# Fitting a nanobody to a greasy groove with a polar rim

Some protein surfaces ask two things of a binder at once. This one, formed by strands and a neighbouring helix, offers nonpolar side chains that are best covered by other nonpolar groups. Around them lie acidic side chains, a serine and exposed backbone, which call for hydrogen bonds or suitable charge. Each problem below changes one or two binder residues and asks how the balance shifts.

The target is a multi-ubiquitin domain-containing protein from Alphaproteobacteria; the sequence shown may be one domain of it. The binder is a nanobody, a single antibody domain that makes contact mainly through three loops, CDR1, CDR2 and CDR3. Structures and binding effects alike are a prediction model's plausible estimates; nothing here has been measured.

Target sequence: MANGNNNGNGNGNGGGSPGHGGGNDHMITIYVNGTPYEVEKGPLSYAQLLVLISAAPLPENQRYAVQYSKGNNDKPTGTLIEGESVQVKKDMEFDVTPATRS

Starting binder sequence: DVQLVESGGGLVQPGGSLRLSCAASGDYASILKIGWYRQAPGKQRELVATITSIGYPDYADSVKGRFTISRDNAKNTVYLQMNSLRPEDTAVYYCNAVTNSGSPVFINYWGQGTLVTVSS

Here is the predicted structure of the unmutated complex.
Amino acid sequence: MANGNNNGNGNGNGGGSPGHGGGNDHMITIYVNGTPYEVEKGPLSYAQLLVLISAAPLPENQRYAVQYSKGNNDKPTGTLIEGESVQVKKDMEFDVTPATRS
Amino acid sequence: DVQLVESGGGLVQPGGSLRLSCAASGDYASILKIGWYRQAPGKQRELVATITSIGYPDYADSVKGRFTISRDNAKNTVYLQMNSLRPEDTAVYYCNAVTNSGSPVFINYWGQGTLVTVSS
Repeated sequence: MANGNNNGNGNGNGGGSPGHGGGNDHMITIYVNGTPYEVEKGPLSYAQLLVLISAAPLPENQRYAVQYSKGNNDKPTGTLIEGESVQVKKDMEFDVTPATRS
Repeated sequence: DVQLVESGGGLVQPGGSLRLSCAASGDYASILKIGWYRQAPGKQRELVATITSIGYPDYADSVKGRFTISRDNAKNTVYLQMNSLRPEDTAVYYCNAVTNSGSPVFINYWGQGTLVTVSS
């Protein structure tokens, strides 16, 4: 396990002092179409993902197809569809593309 | 809440340059991404350029090498330097910001737009 070394280069490890606001381990980086975003850990819905990337409206016969990789161990890759959410984690990658509805 | 005010649009000859500004006010620290979209008559609004809160830029293929986005956090302002303008760049340019208000609530904010016309 690479446990001892973490990113703890900081001599200012005292950032954990009571009342000290410092790092925010709730925030993680995810990638959407290759672009990194800093977002909170937790569920991310299909609709929220489209807002994040300012997705343009599509013609009636199309929808955004969303695929992800580097997901959680039990679901390392998958598809995110309307009405669903996925638990995001560090370095998760999303591909969002228009597709013809079937 | 964020408010966006664009400026810098106008009429320019092909090959010319313009610099657009987007002044953001309100909760600037909540912005995850800010940038520019454009819409020509009869077309869908399309990405031009954006820059994330960590400074990562993204450009549409059609403007790469000609347009440059930059951010001045001291002035809460984003700039789009547009060089080598073509008639196909004629559109209304909208400033857009996406904010993170927590509890994964992402909100788009849009300016009113500034017209860029590239014509001889």

Numbering runs sequentially along each chain. In the starting model, binder Phe106 (CDR3) lies against target Val39, Leu44, Gln48, Val51 and Leu52. Binder Ile54 and Tyr56 (CDR2) cover the strand around target Pro36, while binder Lys33 (CDR1), Asn96 and Asn108 (both CDR3) hydrogen-bond around target Ser54. This design is the first parent; a variant replaces it only if its predicted binding is stronger.

## Leu32→Asp

Binder Leu32, in CDR1, makes slight contact with target Glu38 and Leu52. What happens when this nonpolar side chain becomes a negatively charged one?

Result: predicted binding is much weaker, and the parent stays. The model finds no placement it trusts, so no new contacts can be read. A likely reason is charge: aspartate suits neither nonpolar Leu52 nor negative Glu38.

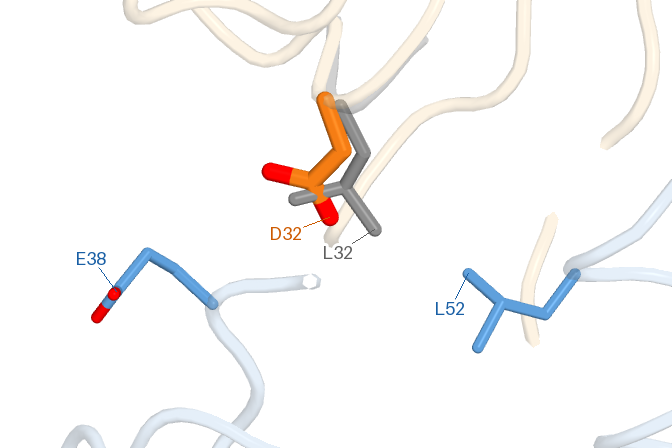
Leu32→Asp laid onto the earlier design's pose, with the old side chain gray, the new one orange and target Glu38 and Leu52 blue. In every panel, a dashed line is a polar contact in that particular model; the text follows the consensus of the predictions, so the two can differ.

## Leu32→Asp with Asn96→Arg

The same CDR1 change is now paired with one in CDR3, again on the starting design. Binder Asn96 hydrogen-bonds to target Ser54. Can a long, positively charged arginine at 96 alter the outcome?

Result: much weaker predicted binding, again without a reliable pose. Leu32→Asp alone gives a similarly large loss, which may account for this one. The effect of arginine at 96 therefore cannot be separated out, and the parent is unchanged.

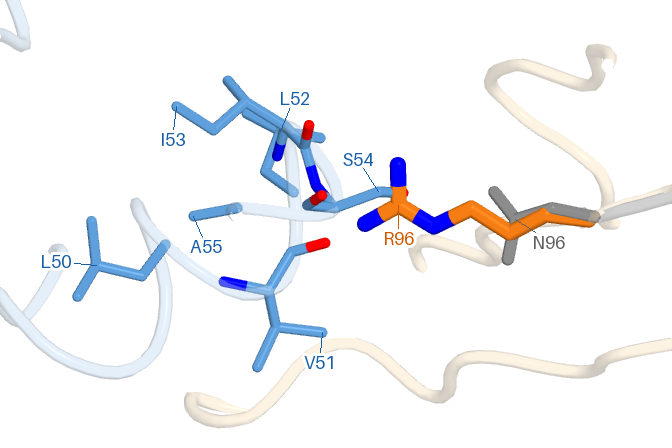
Asn96→Arg laid onto the earlier design's pose, near target Leu50, Val51, Leu52, Ile53, Ser54 and Ala55.

## Lys33→Leu with Asn108→Val

Both changes swap a polar side chain for a nonpolar one. Binder Lys33 (CDR1) rests against target Tyr37 and Ile53, and hydrogen-bonds to Ser54 and to the backbone of Leu52 and Ile53. Binder Asn108 (CDR3) hydrogen-bonds to Ser54 and to the backbone of Val51. Can greasy contact replace these bonds?

Result: the variant is predicted to bind much more weakly, and its pose is too uncertain to interpret. Leucine and valine side chains cannot form hydrogen bonds, which probably matters here, but the pair does not show which change costs more. The starting design remains the parent.

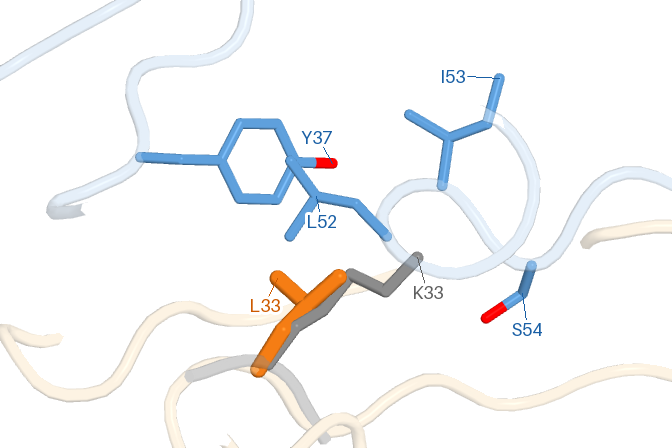
Lys33→Leu laid onto the earlier design's pose, with target Tyr37, Leu52, Ile53 and Ser54.

## Ser103→Asn

Binder Ser103, in CDR3, only grazes target Glu40. Asparagine is also polar and uncharged, but larger. Does the exchange matter?

Result: predicted binding is stronger, so Asn103 is carried forward in the new parent. The binder shifts slightly, the backbone of residue 103 now hydrogen-bonds to Glu40, and binder Leu32 settles against target Leu52. Since the new bond comes from the backbone, the benefit may lie in how the loop sits rather than in the asparagine side chain itself.

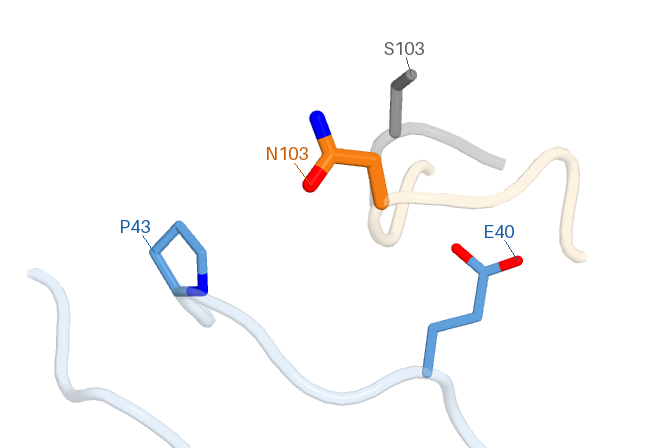
Ser103→Asn beside target Glu40 and Pro43.

## Phe106→Tyr

In the Asn103 parent, binder Phe106 covers target Val39, Leu44, Gln48, Val51 and Leu52, and its backbone hydrogen-bonds to Gln48. Tyrosine keeps the aromatic ring but adds a hydroxyl. Is that a harmless addition?

Result: weaker predicted binding; phenylalanine stays. Tyr106 keeps Gln48, Val51 and Leu52 but loses Val39, Leu44 and the backbone bond. The pose shifts, and binder Leu32 comes away from Leu52. The polar hydroxyl is probably a poor match for such a nonpolar surrounding.

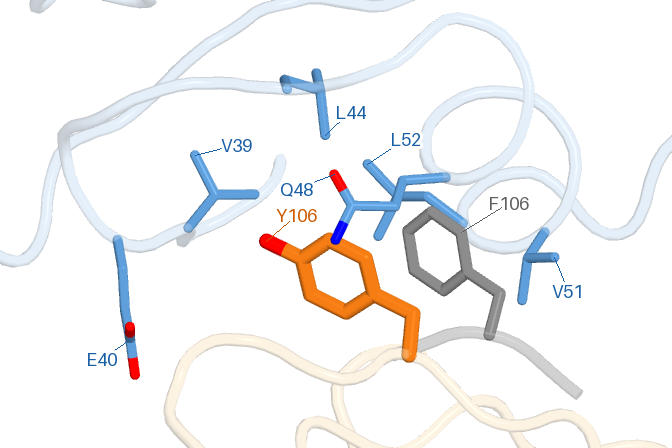
Phe106→Tyr with target Val39, Glu40, Leu44, Gln48, Val51 and Leu52.

## Tyr56→Ser with Pro104→Gly

Binder Tyr56 (CDR2) lies on target Thr35 and Pro36. Binder Pro104 (CDR3) has light contact with target Glu40, Pro43, Leu44 and Gln48. Both changes to the Asn103 parent shrink the side chain. How much surface can the binder give up?

Result: predicted binding is weaker, so neither change is kept. Ser56 still reaches Pro36 but not Thr35, and Gly104 retains only faint contact with Glu40 and Gln48. Lost nonpolar cover is a reasonable explanation, though the pair leaves the blame undivided.

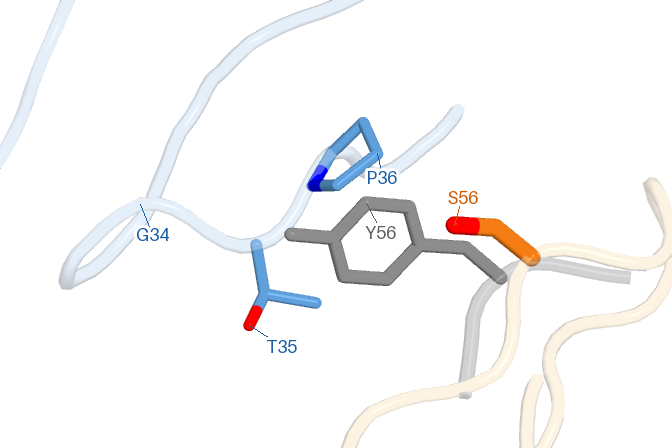
Tyr56→Ser near target Gly34, Thr35 and Pro36.

## Phe106→Leu

Phe106 in the Asn103 parent is tested again, still with its broad contact across target Val39, Leu44, Gln48, Val51 and Leu52 and its backbone bond to Gln48. Leucine is nonpolar too, but smaller and without a ring. Is greasiness enough?

Result: it appears not, for predicted binding is much weaker and the model has no dependable pose. Leucine probably fills too little of the space that the aromatic ring occupies. The parent keeps Phe106.

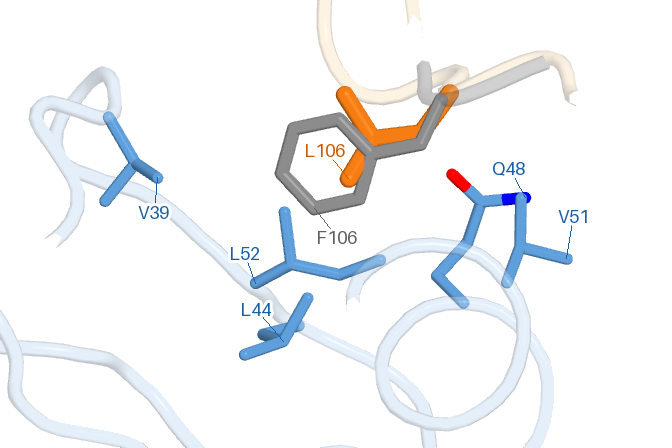
Phe106→Leu laid onto the earlier design's pose, with target Val39, Leu44, Gln48, Val51 and Leu52.

## Ile107→Phe

Next door in CDR3, binder Ile107 has only a light touch on target Val51. What does a large aromatic side chain do in its place?

Result: the variant comes out weaker in predicted binding, and the parent stands. Phe107 makes no lasting contact with the target. The pose shifts, separating binder Tyr37 from target Ser54 and breaking the bond from binder Asn108 to the backbone of Val51. Those losses fit the result, but the contacts do not show why phenylalanine causes them.

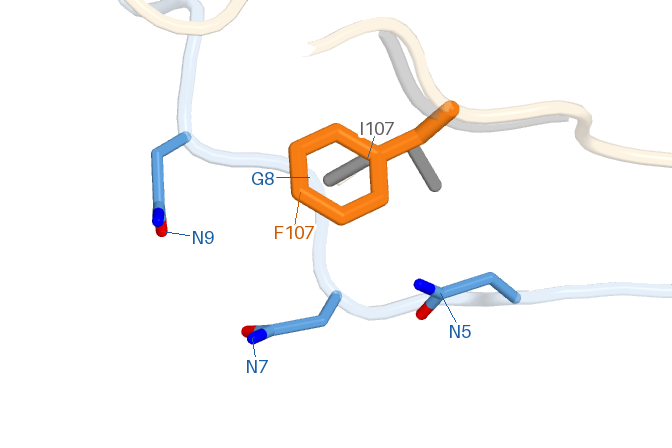
Ile107→Phe, with the old binder laid onto the new pose and target Asn5, Asn7, Gly8 and Asn9 drawn.

## Asn96→Tyr with Ile107→Tyr

Two tyrosines now enter CDR3 of the Asn103 parent. Binder Asn96 hydrogen-bonds to target Ser54, and binder Ile107 lightly meets target Val51. Are both positions open to a bulky ring with a hydroxyl?

Result: together they give much weaker predicted binding and no trustworthy pose. Tyrosine is far larger than asparagine and may not fit beside Ser54, but the pair cannot assign the loss to either position. Neither tyrosine is carried forward.

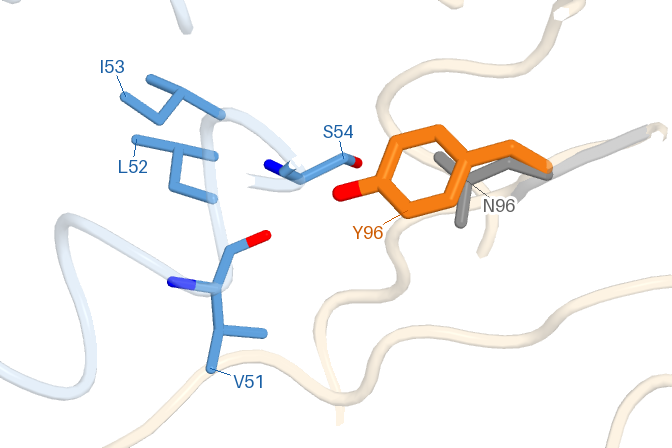
Asn96→Tyr laid onto the earlier design's pose, near target Val51, Leu52, Ile53 and Ser54.

## Asn103→Pro with Phe106→Arg

In the parent, the backbone of binder Asn103 hydrogen-bonds to target Glu40, and binder Phe106 covers the nonpolar patch from Val39 to Leu52 while its backbone bonds to Gln48. Can CDR3 accept a rigid proline and a charged arginine?

Result: predicted binding is much weaker, with no settled pose to examine. Placing arginine's charge among nonpolar target side chains is a likely problem, though proline's share remains unknown. The parent is unchanged.

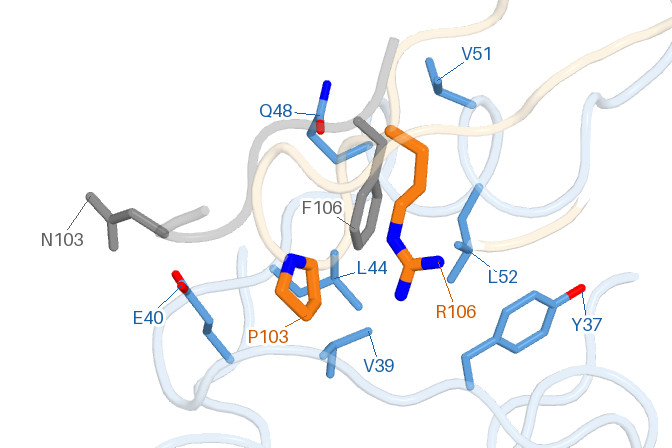
Asn103→Pro and Phe106→Arg laid onto the earlier design's pose, with target Tyr37, Val39, Glu40, Leu44, Gln48, Val51 and Leu52.

## Gly102→Thr

Binder Gly102, in CDR3, lightly meets target Glu40. Glycine has no side chain; threonine is branched and polar. Does the loop tolerate it?

Result: weaker predicted binding, so Gly102 stays. The pose shifts and Thr102 has no stable contact with the target. Threonine's extra bulk, and the flexibility lost with glycine, may disturb the loop.

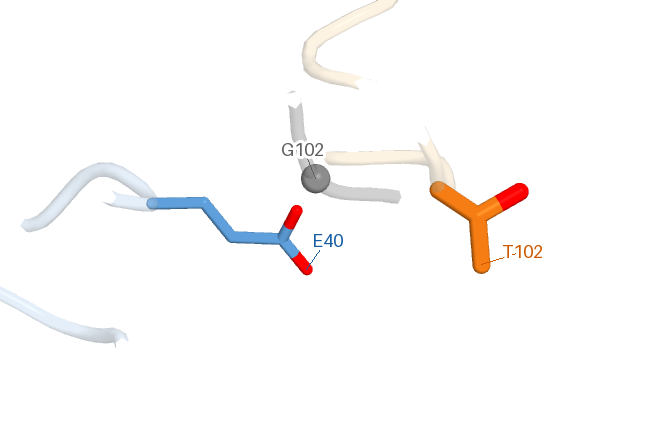
Gly102→Thr, with the old binder laid onto the new pose beside target Glu40.

## Pro104→Leu

Binder Pro104 still sits in CDR3 of the Asn103 parent, lightly touching target Glu40, Pro43, Leu44 and Gln48. Leucine is nonpolar as well, but longer and more flexible. What can it reach?

Result: predicted binding is much stronger, and Leu104 joins Asn103 in the new parent. After a shift in pose, Leu104 nestles against target Val39, Gly42, Pro43 and Leu44, while binder Leu32 loses its contact with Leu52. The gain plausibly comes from matching a nonpolar side chain to a largely nonpolar patch.

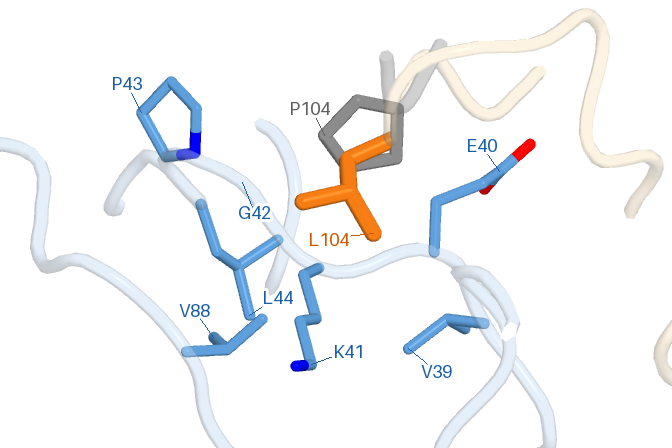
Pro104→Leu, with the old binder laid onto the new pose and target Val39, Glu40, Lys41, Gly42, Pro43, Leu44 and Val88 drawn.

## Lys33→Val

In this parent, binder Lys33 in CDR1 lies against target Tyr37 and hydrogen-bonds to Ser54 and the backbone of Leu52. What if valine takes its place, with no other change?

Result: much weaker predicted binding; lysine is retained. The binder adopts a different pose in which Val33 meets Gln48 and Val51. Valine's side chain cannot replace lysine's hydrogen bonds, and the new nonpolar contact apparently does not compensate.

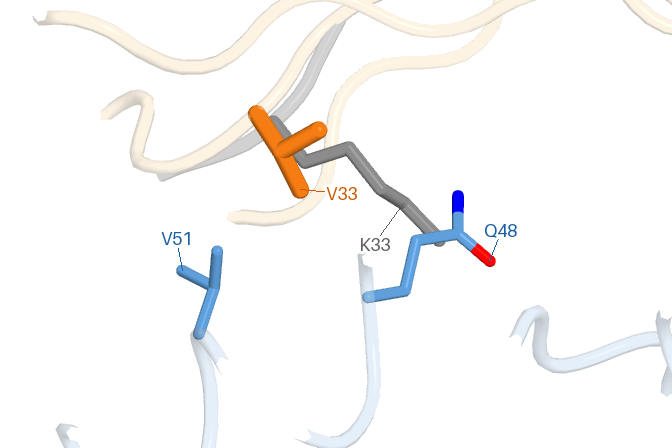
Lys33→Val, with the old binder laid onto the new pose near target Gln48 and Val51.

## Pro57→Ile with Ile107→Tyr

Binder Pro57, in CDR2, has no stable contact with the target, and binder Ile107, in CDR3, only brushes target Val51. Can two changes at such quiet positions matter to the Asn103, Leu104 parent?

Result: predicted binding is stronger, and both changes enter the new parent. Yet Ile57 still has no stable contact, and Tyr107 touches Val51 as lightly as isoleucine did. The pose shifts a little, but the contacts do not explain the gain, nor can it be credited to either change.

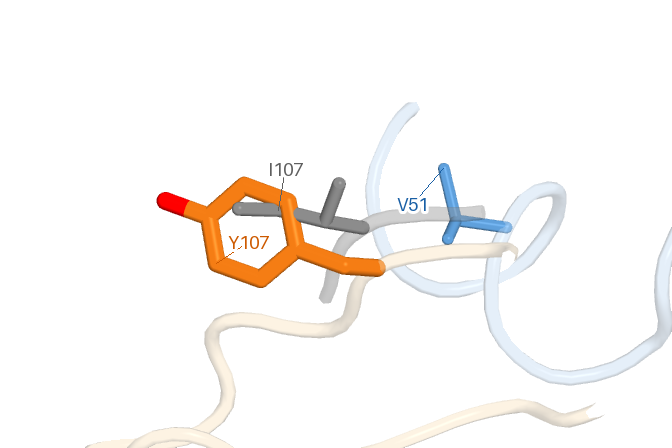
Ile107→Tyr beside target Val51.

## Asn100→Glu

The parent now carries Asn103, Leu104, Ile57 and Tyr107. Its binder Asn100, in CDR3, hydrogen-bonds to target Glu40. Will glutamate, similar in shape but negatively charged, do the same?

Result: the variant is predicted to bind more weakly, and the parent keeps Asn100. The pose changes, the bond to Glu40 disappears, and Glu100 lies against target Ala47 instead. Repulsion between two negative charges is the likely reason.

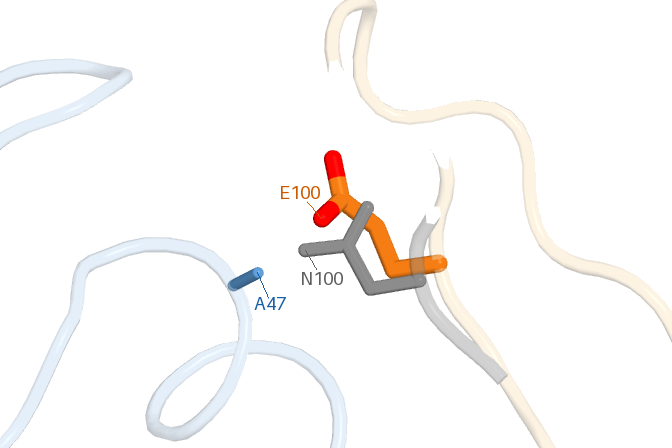
Asn100→Glu, with the old binder laid onto the new pose near target Ala47.

## Tyr56→Ser

Binder Tyr56, in CDR2, covers target Thr35 and Pro36. Serine is tried here on its own. How much does the large ring contribute?

Result: predicted binding is about the same, so the parent remains. Ser56 keeps Pro36 but gives up Thr35, with a small shift in pose. The ring's extra contact seems to add little in this setting.

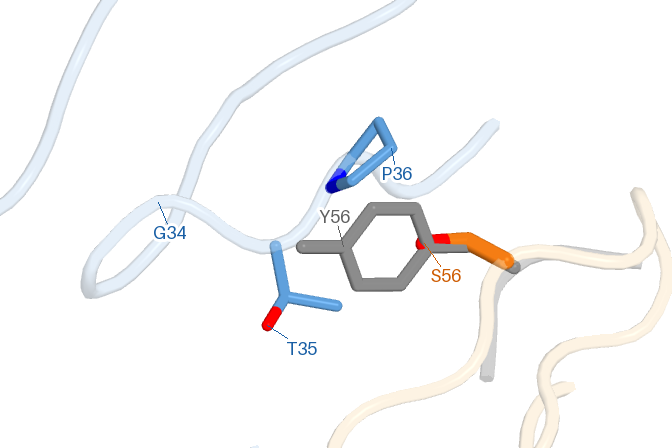
Tyr56→Ser near target Gly34, Thr35 and Pro36.

## Ile54→Met

Binder Ile54, also in CDR2, rests on target Pro36 and Glu38. Methionine is nonpolar too, but unbranched and more flexible. Does its different shape help?

Result: there is no real difference in predicted binding, and Ile54 stays. Met54 touches Pro36 and Glu38 and adds Tyr37 as the pose shifts slightly. Both side chains are nonpolar and of similar size, which may be why they serve equally well.

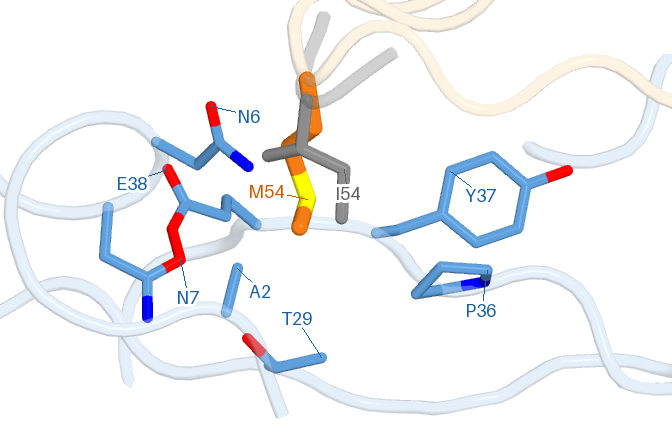
Ile54→Met with target Ala2, Asn6, Asn7, Thr29, Pro36, Tyr37 and Glu38.

## Tyr107→Leu

Binder Tyr107 in the parent makes light contact with target Val51. Does this position in CDR3 need the ring or the hydroxyl?

Result: predicted binding is essentially unchanged, and the parent keeps tyrosine. Leu107 has the same light contact after a small shift. With so little contact either way, neither the ring nor the hydroxyl seems essential.

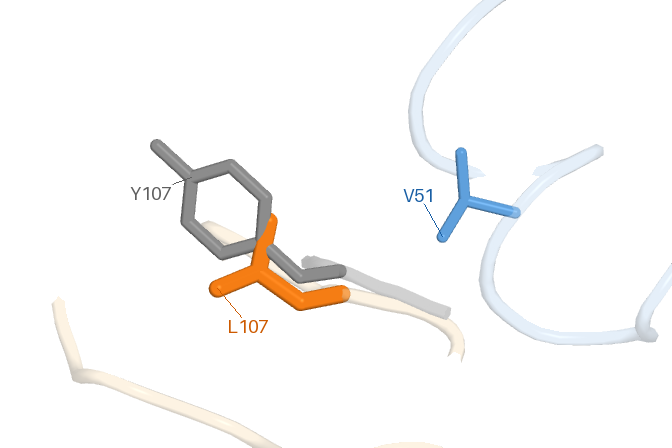
Tyr107→Leu beside target Val51.

## Tyr56→Ser with Val105→Glu

Serine returns at binder position 56, where tyrosine covers target Thr35 and Pro36. With it comes a change at binder Val105, in CDR3, which lightly touches target Gln48. What does a negative charge at 105 add?

Result: predicted binding is much weaker, and the parent stands. The pose is different: Ser56 now has only faint contact with Tyr37, Glu38, Val39 and Leu52, and Glu105 has no stable contact. As serine alone makes little difference in this same parent, the loss points to glutamate or to the combination; a charge beside a nonpolar patch is a plausible culprit.

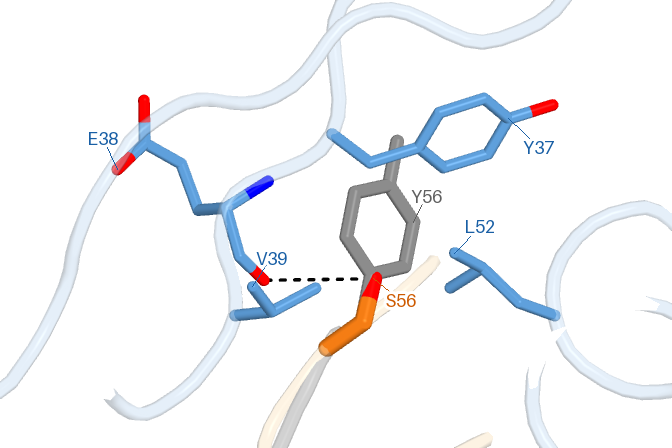
Tyr56→Ser, with the old binder laid onto the new pose and target Tyr37, Glu38, Val39 and Leu52 drawn.

## The best design

The overall best is the last parent, with Ser103→Asn, Pro104→Leu, Pro57→Ile and Ile107→Tyr. Its predicted binding is much stronger than the starting design's, and the model is confident in its interface.

Final binder sequence: DVQLVESGGGLVQPGGSLRLSCAASGDYASILKIGWYRQAPGKQRELVATITSIGYIDYADSVKGRFTISRDNAKNTVYLQMNSLRPEDTAVYYCNAVTNSGNLVFYNYWGQGTLVTVSS

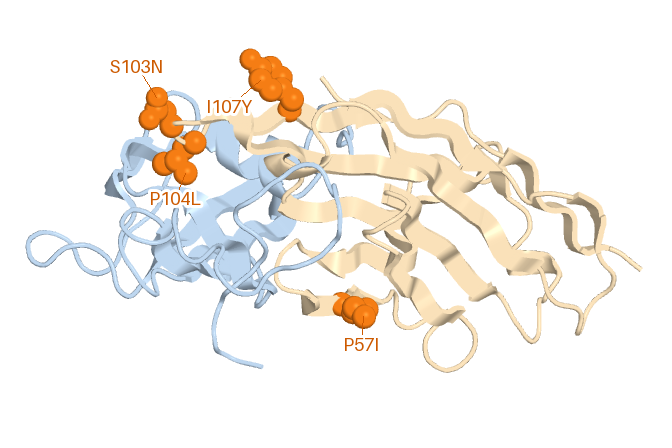
The whole final complex, with the target pale blue, the binder pale orange and the side chains that differ from the start shown as orange spheres.

## What this target wants from a binder

The predictions favor a nonpolar centre in CDR3. Position 106 wants phenylalanine: tyrosine weakens predicted binding, and leucine weakens it greatly. Position 104 favors leucine, which covers target Val39, Gly42, Pro43 and Leu44 better than proline does.

Around that centre, polar side chains earn their place. Lys33 is strongly preferred over valine, in keeping with its hydrogen bonds near target Ser54. Asn100 suits target Glu40, where glutamate does not. Asn96 and Asn108 also bond at the Ser54 end, but they were changed only alongside other residues, so their individual worth is unproven. Asn103 is favored over serine, perhaps through the loop's backbone, and Gly102 over threonine.

CDR2 is more forgiving. Isoleucine and methionine do equally well at 54, and serine can replace tyrosine at 56 in the final design. At 107, tyrosine and leucine are equivalent there, though phenylalanine did poorly in an earlier parent. The benefit of Ile57 with Tyr107 remains unexplained.

Above all, the predictions advise against negative charge at position 32, and probably at 105. They also warn against trading the hydrogen bonds of Lys33 for greasy contact. Cover the nonpolar patch with nonpolar side chains, and keep polar ones where the target can bond to them.